Mutating a minibinder against a bacterial acyl-CoA thioester protein

The starting design is a 66-residue minibinder against a bacterial protein annotated as "Acyl-CoA thioester". Its first helix lies across a target helix and a neighbouring strand, while its fourth strand and the preceding loop pair with that target strand through backbone hydrogen bonds. All structures and binding effects here are computed, so treat them as plausible guesses rather than measurements.

Target sequence: MKYHETPVAVRFNEVDAYNTAWHGHYVAWMEVGRNDLAGRFELDAAHIATSGYFAPVVALELKYKKPVRFSEEIRVLTTLCHTETATLEFITRIVRADGKVAAEGRTVHALTDKEGTLQYTVPPVIRERLERLVAYLEG

Starting binder: SREEREALVRAVMDYLKREYRRMGIRVREEGNILYLPDEGRYVEVEYDDEDDEGIVRAYFYSFFFN

Computed backbone of the complex, before any changes:
Amino acid sequence: MKYHETPVAVRFNEVDAYNTAWHGHYVAWMEVGRNDLAGRFELDAAHIATSGYFAPVVALELKYKKPVRFSEEIRVLTTLCHTETATLEFITRIVRADGKVAAEGRTVHALTDKEGTLQYTVPPVIRERLERLVAYLEG
Amino acid sequence: SREEREALVRAVMDYLKREYRRMGIRVREEGNILYLPDEGRYVEVEYDDEDDEGIVRAYFYSFFFN
């Protein structure tokens, strides 16, 4: 399965006076990559909500490897692991302009209805979109 | 360093709080734990130093999630 590539420009305020601030940006960049990929297939948070569902994060892993430097354009690589359950598992790599991996991430999102009830199977409207996203990643 | 680990844990905590609150889920923070009282869940966010690289993990615990 291939990765979807999302270029992101590192802003002045993301790295300037705060060593801790740019650690926090890794999570935000993971989110940008997921939304860029999922948004192409109406699987971003807003479209899921419009369809009557939420997809809260139920697992997250973030492996910090290297810092991202000021004025660097990074590439956020995002893919989706196919599952039989009503979950979306995204794998993310944050790659520096020099090609080195700055971070590796994983998020698992469980589908719920608007009352918070877990879905055991993927709802049909979401399944159709998910199938198109998976086909895109397979290529 | 310890400061870098705490910053990374906090960044993950802040992200999760924002996400859950956007969904209308009530969240209470204590240290490195997020309590979701209306859901019967909690999330513990941990930093792990295995393999000479830092990993932050959020572990989700629920016995009564609907």

Each trial mutates the reference, meaning the best design so far, and is compared with it. Residues belong to the binder unless labelled as the target's.

Trial 1 combines p.Val56Pro and p.Tyr59Arg. Loop residue Val56 pairs with the backbone of target Leu62, while Tyr59 has no steady partner. The pair is predicted to diminish binding, and no reliable pose emerges. Proline lacks an amide hydrogen and might disturb this particular pairing, but neither mutation is isolated.

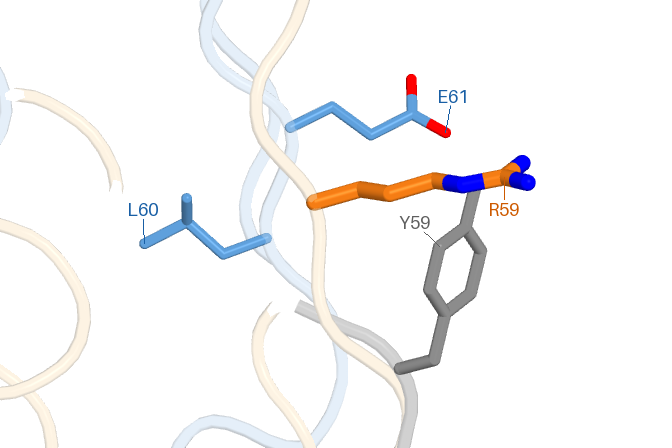
Here p.Tyr59Arg is overlaid on the reference pose, with the old side chain gray, the new one orange and target Leu60 and Glu61 blue. These views use one predicted model apiece and draw its polar contacts as dashes; some don't hold up in repeat predictions, and the text doesn't count them.

Trial 2 makes p.Ala7Arg in the first helix, where alanine grazes target His23. Predicted binding is essentially unchanged. Arginine only brushes target Trp22, apparently trading one marginal contact for another.

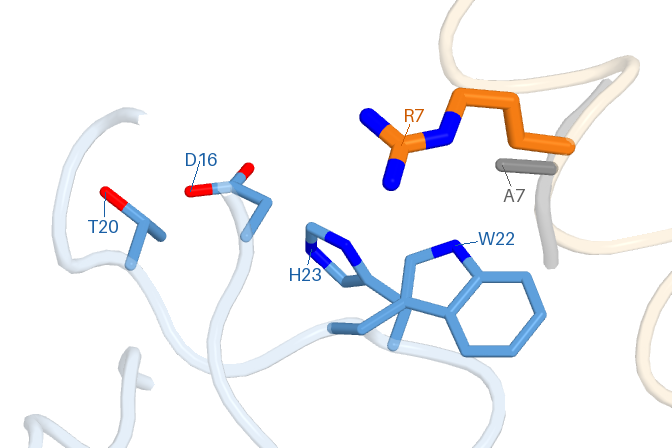
The p.Ala7Arg site beside target Asp16, Thr20, Trp22 and His23.

Trial 3 tries p.Phe65Ile at a loop position without steady target contact. Modelled binding stays level, probably because isoleucine finds no partner either.

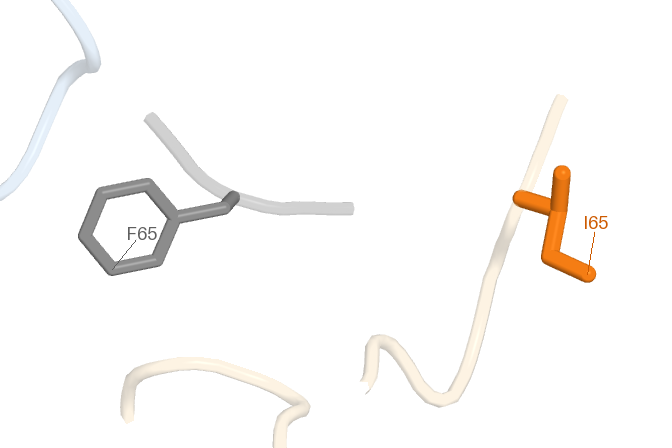
A superposed view of p.Phe65Ile, with no target residue nearby.

Trial 4 brings p.Glu4Pro, p.Glu53Asp, p.Val56Glu and p.Phe65Leu. Glu4 rests against target His23, Glu53 forms a salt bridge with target Lys63, and Val56 pairs with target Leu62. The set is predicted to diminish binding sharply. The binder cannot be placed confidently, perhaps because several anchors change together.

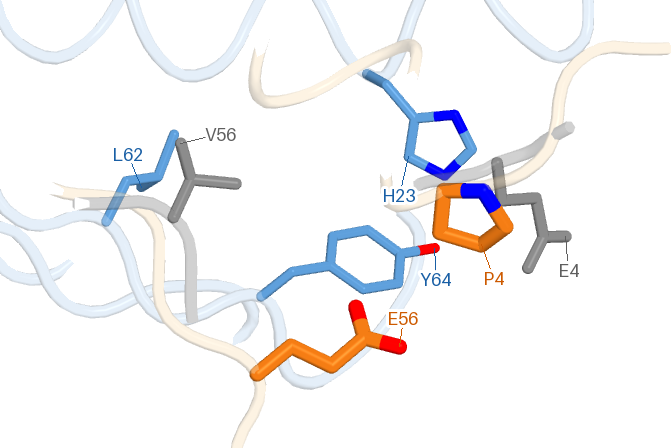
Both p.Val56Glu and p.Glu4Pro overlaid on the reference pose near target His23, Leu62 and Tyr64.

Trial 5 combines p.Tyr15Phe, p.Leu16Pro, p.Phe60Leu and p.Phe65Met. Tyr15 lies against target Val27, Glu31 and Leu60 and hydrogen-bonds to target Arg34; Leu16 and Phe60 both meet target Val57. Computed binding hardly moves. Phe15 keeps the packing but loses the hydrogen bond, Pro16 barely reaches the target, and Leu60 gains a backbone bond to target Val58. Gains and losses may cancel.

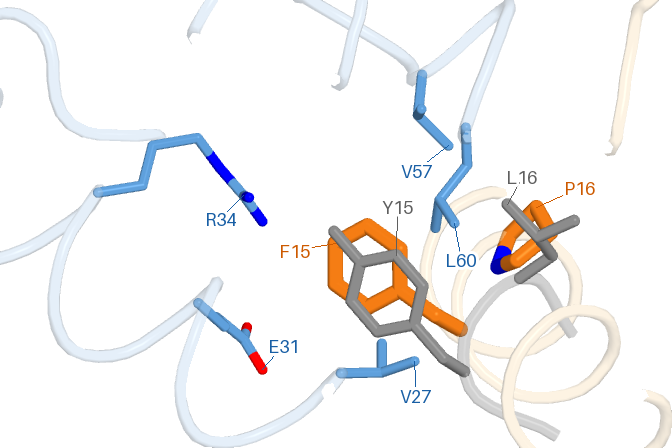
The p.Tyr15Phe and p.Leu16Pro sites with target Val27, Glu31, Arg34, Val57 and Leu60.

Trial 6 tests p.Val56Gln alone, opposite target Leu62. It is predicted to diminish binding greatly and leaves no dependable pose. Glutamine can still make backbone bonds, so valine's preference for an extended conformation may be what supports this pairing.

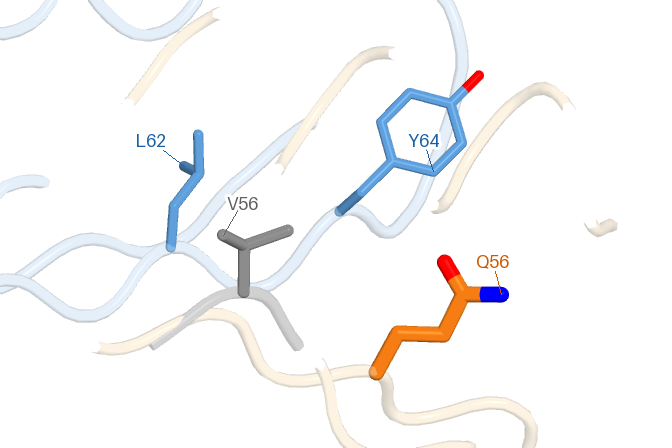
An overlay of p.Val56Gln on the reference pose beside target Leu62 and Tyr64.

Trial 7 introduces p.Ile25Phe, p.Ile55Asn, p.Val56Pro and p.Ala58Val. Ile25 has no steady contact, Ile55 touches target Lys63, and Val56 and Ala58 pair with target Leu62 and Leu60. Together they are predicted to boost binding substantially, and this becomes the reference. The pairing slides by two residues: Pro56 now bonds to target Tyr64, and Val58 to target Leu62. Phe25 and Asn55 make only glancing contacts. Proline can accept a hydrogen bond through its carbonyl and valine favors strands, which may suit the new alignment, though no single mutation can be credited.

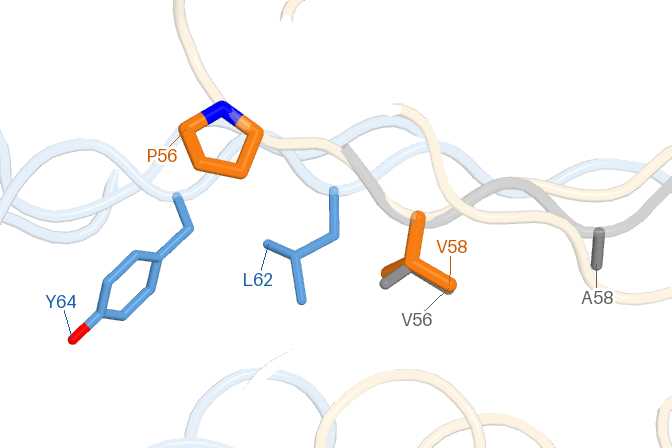
Both p.Val56Pro and p.Ala58Val near target Leu62 and Tyr64, with the old binder superposed.

Trial 8 makes p.Ala7Ile, p.Leu16Arg, p.Tyr20Leu and p.Asn55Glu. Ala7 meets target Thr20 and His23, Leu16 and Asn55 touch lightly, and Tyr20 covers target Pro56 while bonding to the backbone of target Val57. Predicted binding diminishes steeply. Ile7 keeps its partners, Arg16 bonds to target Val57 and Glu55 bridges to target Lys65, but Leu20 loses contact. Losing the ring may outweigh the polar gains.

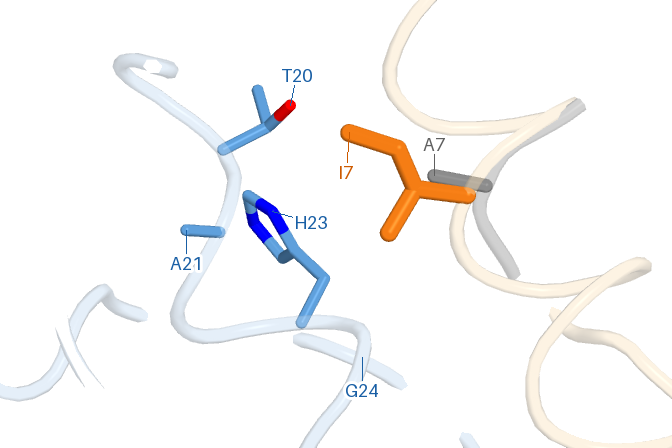
The p.Ala7Ile site with target Thr20, Ala21, His23 and Gly24.

Trial 9 is p.Arg57Val, in the fourth strand. Arginine lies across target Glu61 and Lys63, forming a salt bridge with the glutamate. The swap is expected to diminish binding severely. Valine still touches both residues, which points to the missing positive charge.

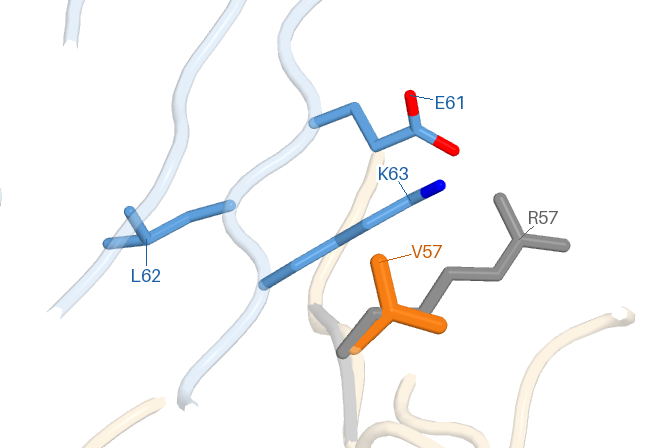
A view of p.Arg57Val opposite target Glu61, Leu62 and Lys63.

Trial 10 is p.Phe60Val. This strand residue spans target Val57 through Leu60 and pairs with the latter's backbone. The mutation is predicted to boost binding and is carried forward. Valine keeps the backbone bond, while Glu39 gains contact with target Pro56 and Gly116, and Arg41 moves its hydrogen bond from target Gly116 to target Val57. A smaller, strand-favoring side chain plausibly lets these neighbours settle in.

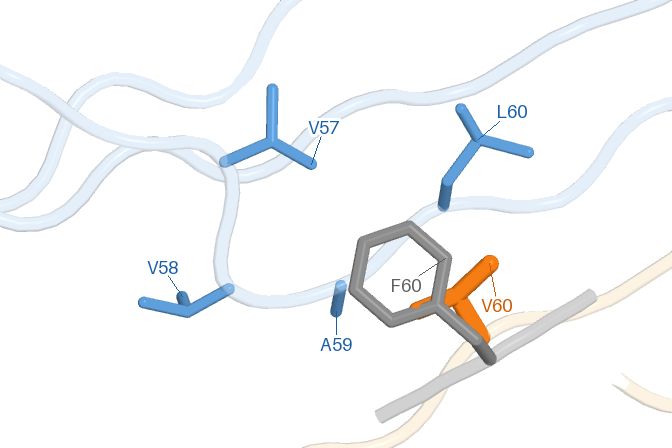
The p.Phe60Val site alongside target Val57, Val58, Ala59 and Leu60.

Trial 11 tries p.Ser62Leu further along the strand, where serine bonds to the backbone of target Val58 through both its main chain and its hydroxyl. Modelled binding diminishes heavily. Leucine retains only the main-chain bond, and the new Glu39 and Arg41 contacts disappear, suggesting that this spot needs something small and polar.

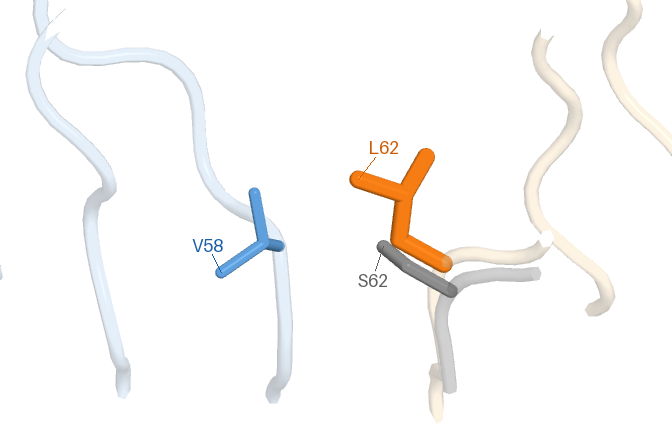
A view of p.Ser62Leu beside target Val58.

Trial 12 applies p.Ala7Arg to the current reference, whose alanine skims target Trp22. No real change in binding is predicted. Arginine rests on that tryptophan and Glu4 bonds to target His23, but these additions seem to count for little.

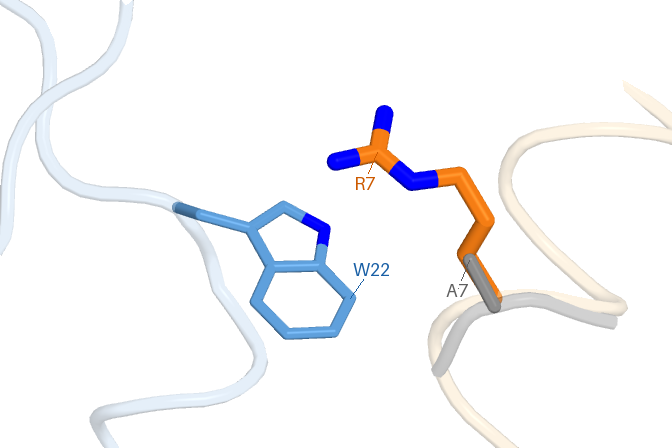
The p.Ala7Arg site next to target Trp22.

Trial 13 combines p.Tyr15Val, p.Glu19His, p.Ser62Leu and p.Phe64Met. Tyr15 contacts the target helix, Glu19 sits near the like-charged target Glu31, Ser62 bonds to target Val58, and Phe64 touches target Leu118. The combination is predicted to diminish binding drastically, with no trustworthy pose. Leu62 was damaging alone and may explain much of this.

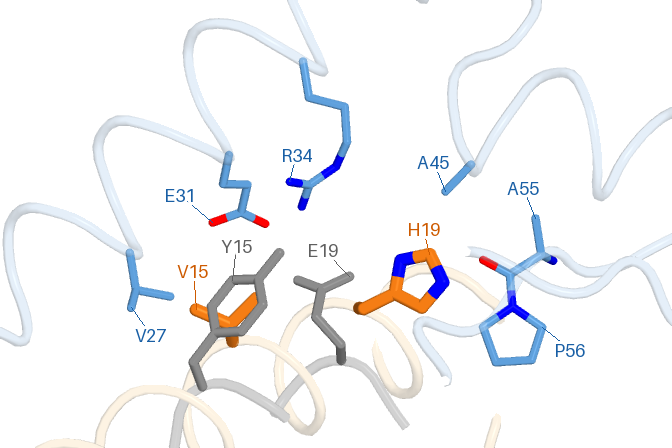
Both p.Tyr15Val and p.Glu19His near target Val27, Glu31, Arg34 and Pro56.

Trial 14 makes p.Asp38Asn in a loop that grazes target Glu115 and Gly116. This is expected to diminish binding. Asparagine has no steady partner, Glu39 loses its packing and Arg41 loses its bond to target Val57. The aspartate's charge may help position this loop.

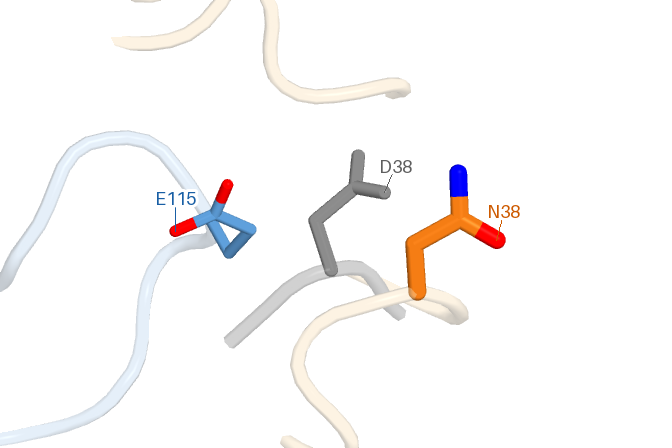
The p.Asp38Asn site near target Glu115.

Trial 15 brings p.Glu39Asp, p.Asn55Leu, p.Arg57Ile and p.Val58Ile. The original residues touch target Pro56, Lys65, Glu61 and Tyr64, respectively. Computed binding diminishes by a wide margin. Leu55 keeps its contact, but the shorter Asp39 disengages, Ile57 cannot form the salt bridge and Ile58 leaves target Tyr64. Given trial 9, the lost arginine probably contributes.

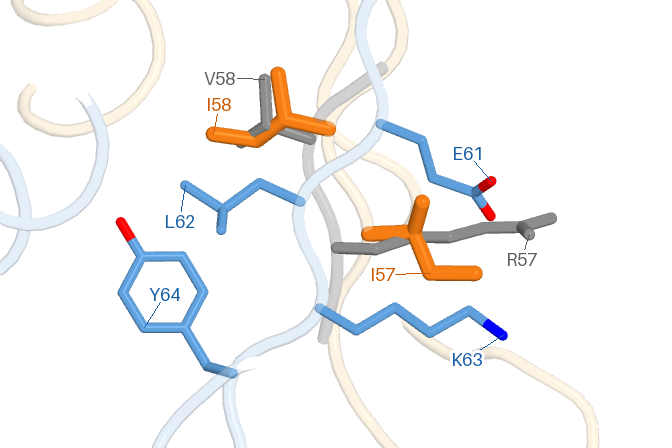
Both p.Arg57Ile and p.Val58Ile opposite target Glu61 through Tyr64.

Trial 16 is p.Asp51Glu, at a loop residue salt-bridged to target Lys63. Predicted binding stays about the same. Both that bridge and the one from Arg57 to target Glu61 vanish, so the contacts do not explain the result. Arg57 may help through its charge even without a close bridge.

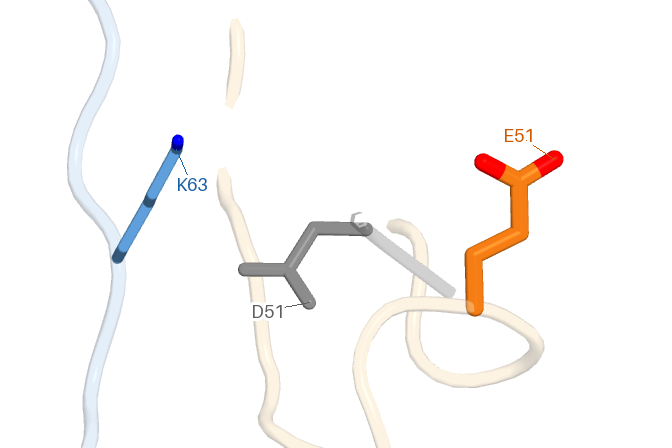
A view of p.Asp51Glu near target Lys63.

Trial 17 tests p.Tyr15His, where tyrosine lies on target Val27 and Glu31 and bonds to target Arg34. The modelled effect on binding is neutral. Histidine keeps the packing, adds target Ala28 and bonds to target Glu31 instead, apparently an even exchange.

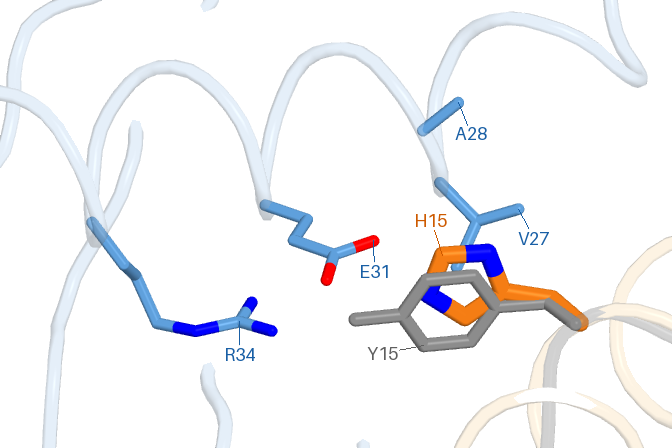
The p.Tyr15His site among target Val27, Ala28, Glu31 and Arg34.

Trial 18 pairs p.Leu8Ala with p.Tyr20His in the first helix. Leu8 touches target His23 and Tyr64, while Tyr20 covers target Pro56 and bonds to target Val57. The pair is predicted to boost binding and is kept. Both new residues retain their packing partners, though His20 lacks the hydrogen bond. Glu4, Val12 and Phe25 gain packing against target His23, Leu60 and Lys114, respectively. Smaller side chains may allow a closer fit, but their contributions cannot be separated.

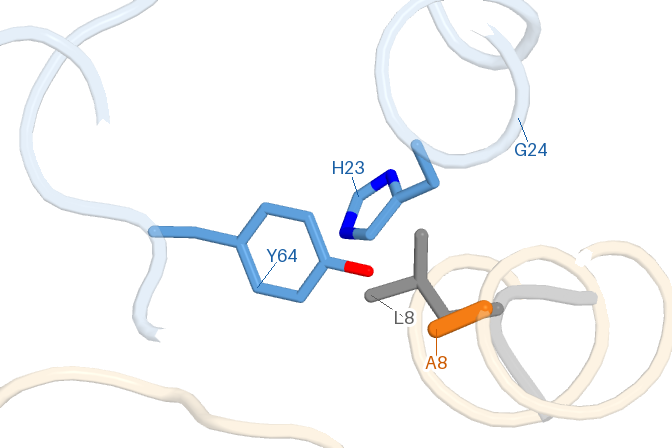
The p.Leu8Ala site with target His23, Gly24 and Tyr64.

That design is the best overall. It carries p.Leu8Ala, p.Tyr20His, p.Ile25Phe, p.Ile55Asn, p.Val56Pro, p.Ala58Val and p.Phe60Val, which together are predicted to boost binding greatly over the start, with a confidently modelled interface.

Final binder: SREEREAAVRAVMDYLKREHRRMGFRVREEGNILYLPDEGRYVEVEYDDEDDEGNPRVYVYSFFFN

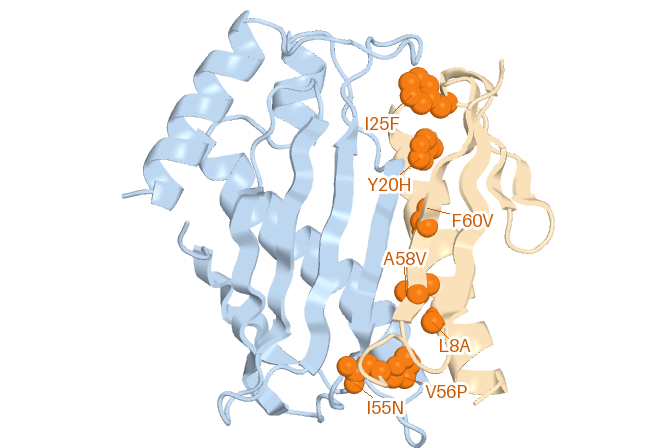
The whole final complex, with the target pale blue, the binder pale orange and mutated side chains as orange spheres.

For this target, the predictions favor a binder that pairs along the strand from target Val58 to Tyr64. Pro56, Val58 and Val60 supply the backbone bonds, with compact valine preferred over phenylalanine at position 60. Position 57 wants a positive side chain near target Glu61, and position 62 a small hydrogen-bond donor for the backbone of target Val58. Nearby, Asp38 appears to help Glu39 and Arg41 reach target Pro56 and Val57.

On the helix, the favored combination is a small residue at position 8 and a ring at position 20 against target Pro56. Tyrosine or histidine at position 15 suits the target helix, while positions 7 and 65 tolerate the single substitutions tried. The predictions argue against hydrophobic replacements for Arg57 or Ser62, neutralizing Asp38, and glutamine at position 56 in the original alignment. Judge each residue in its context, since Pro56 appears in both a predicted loss and a large predicted gain.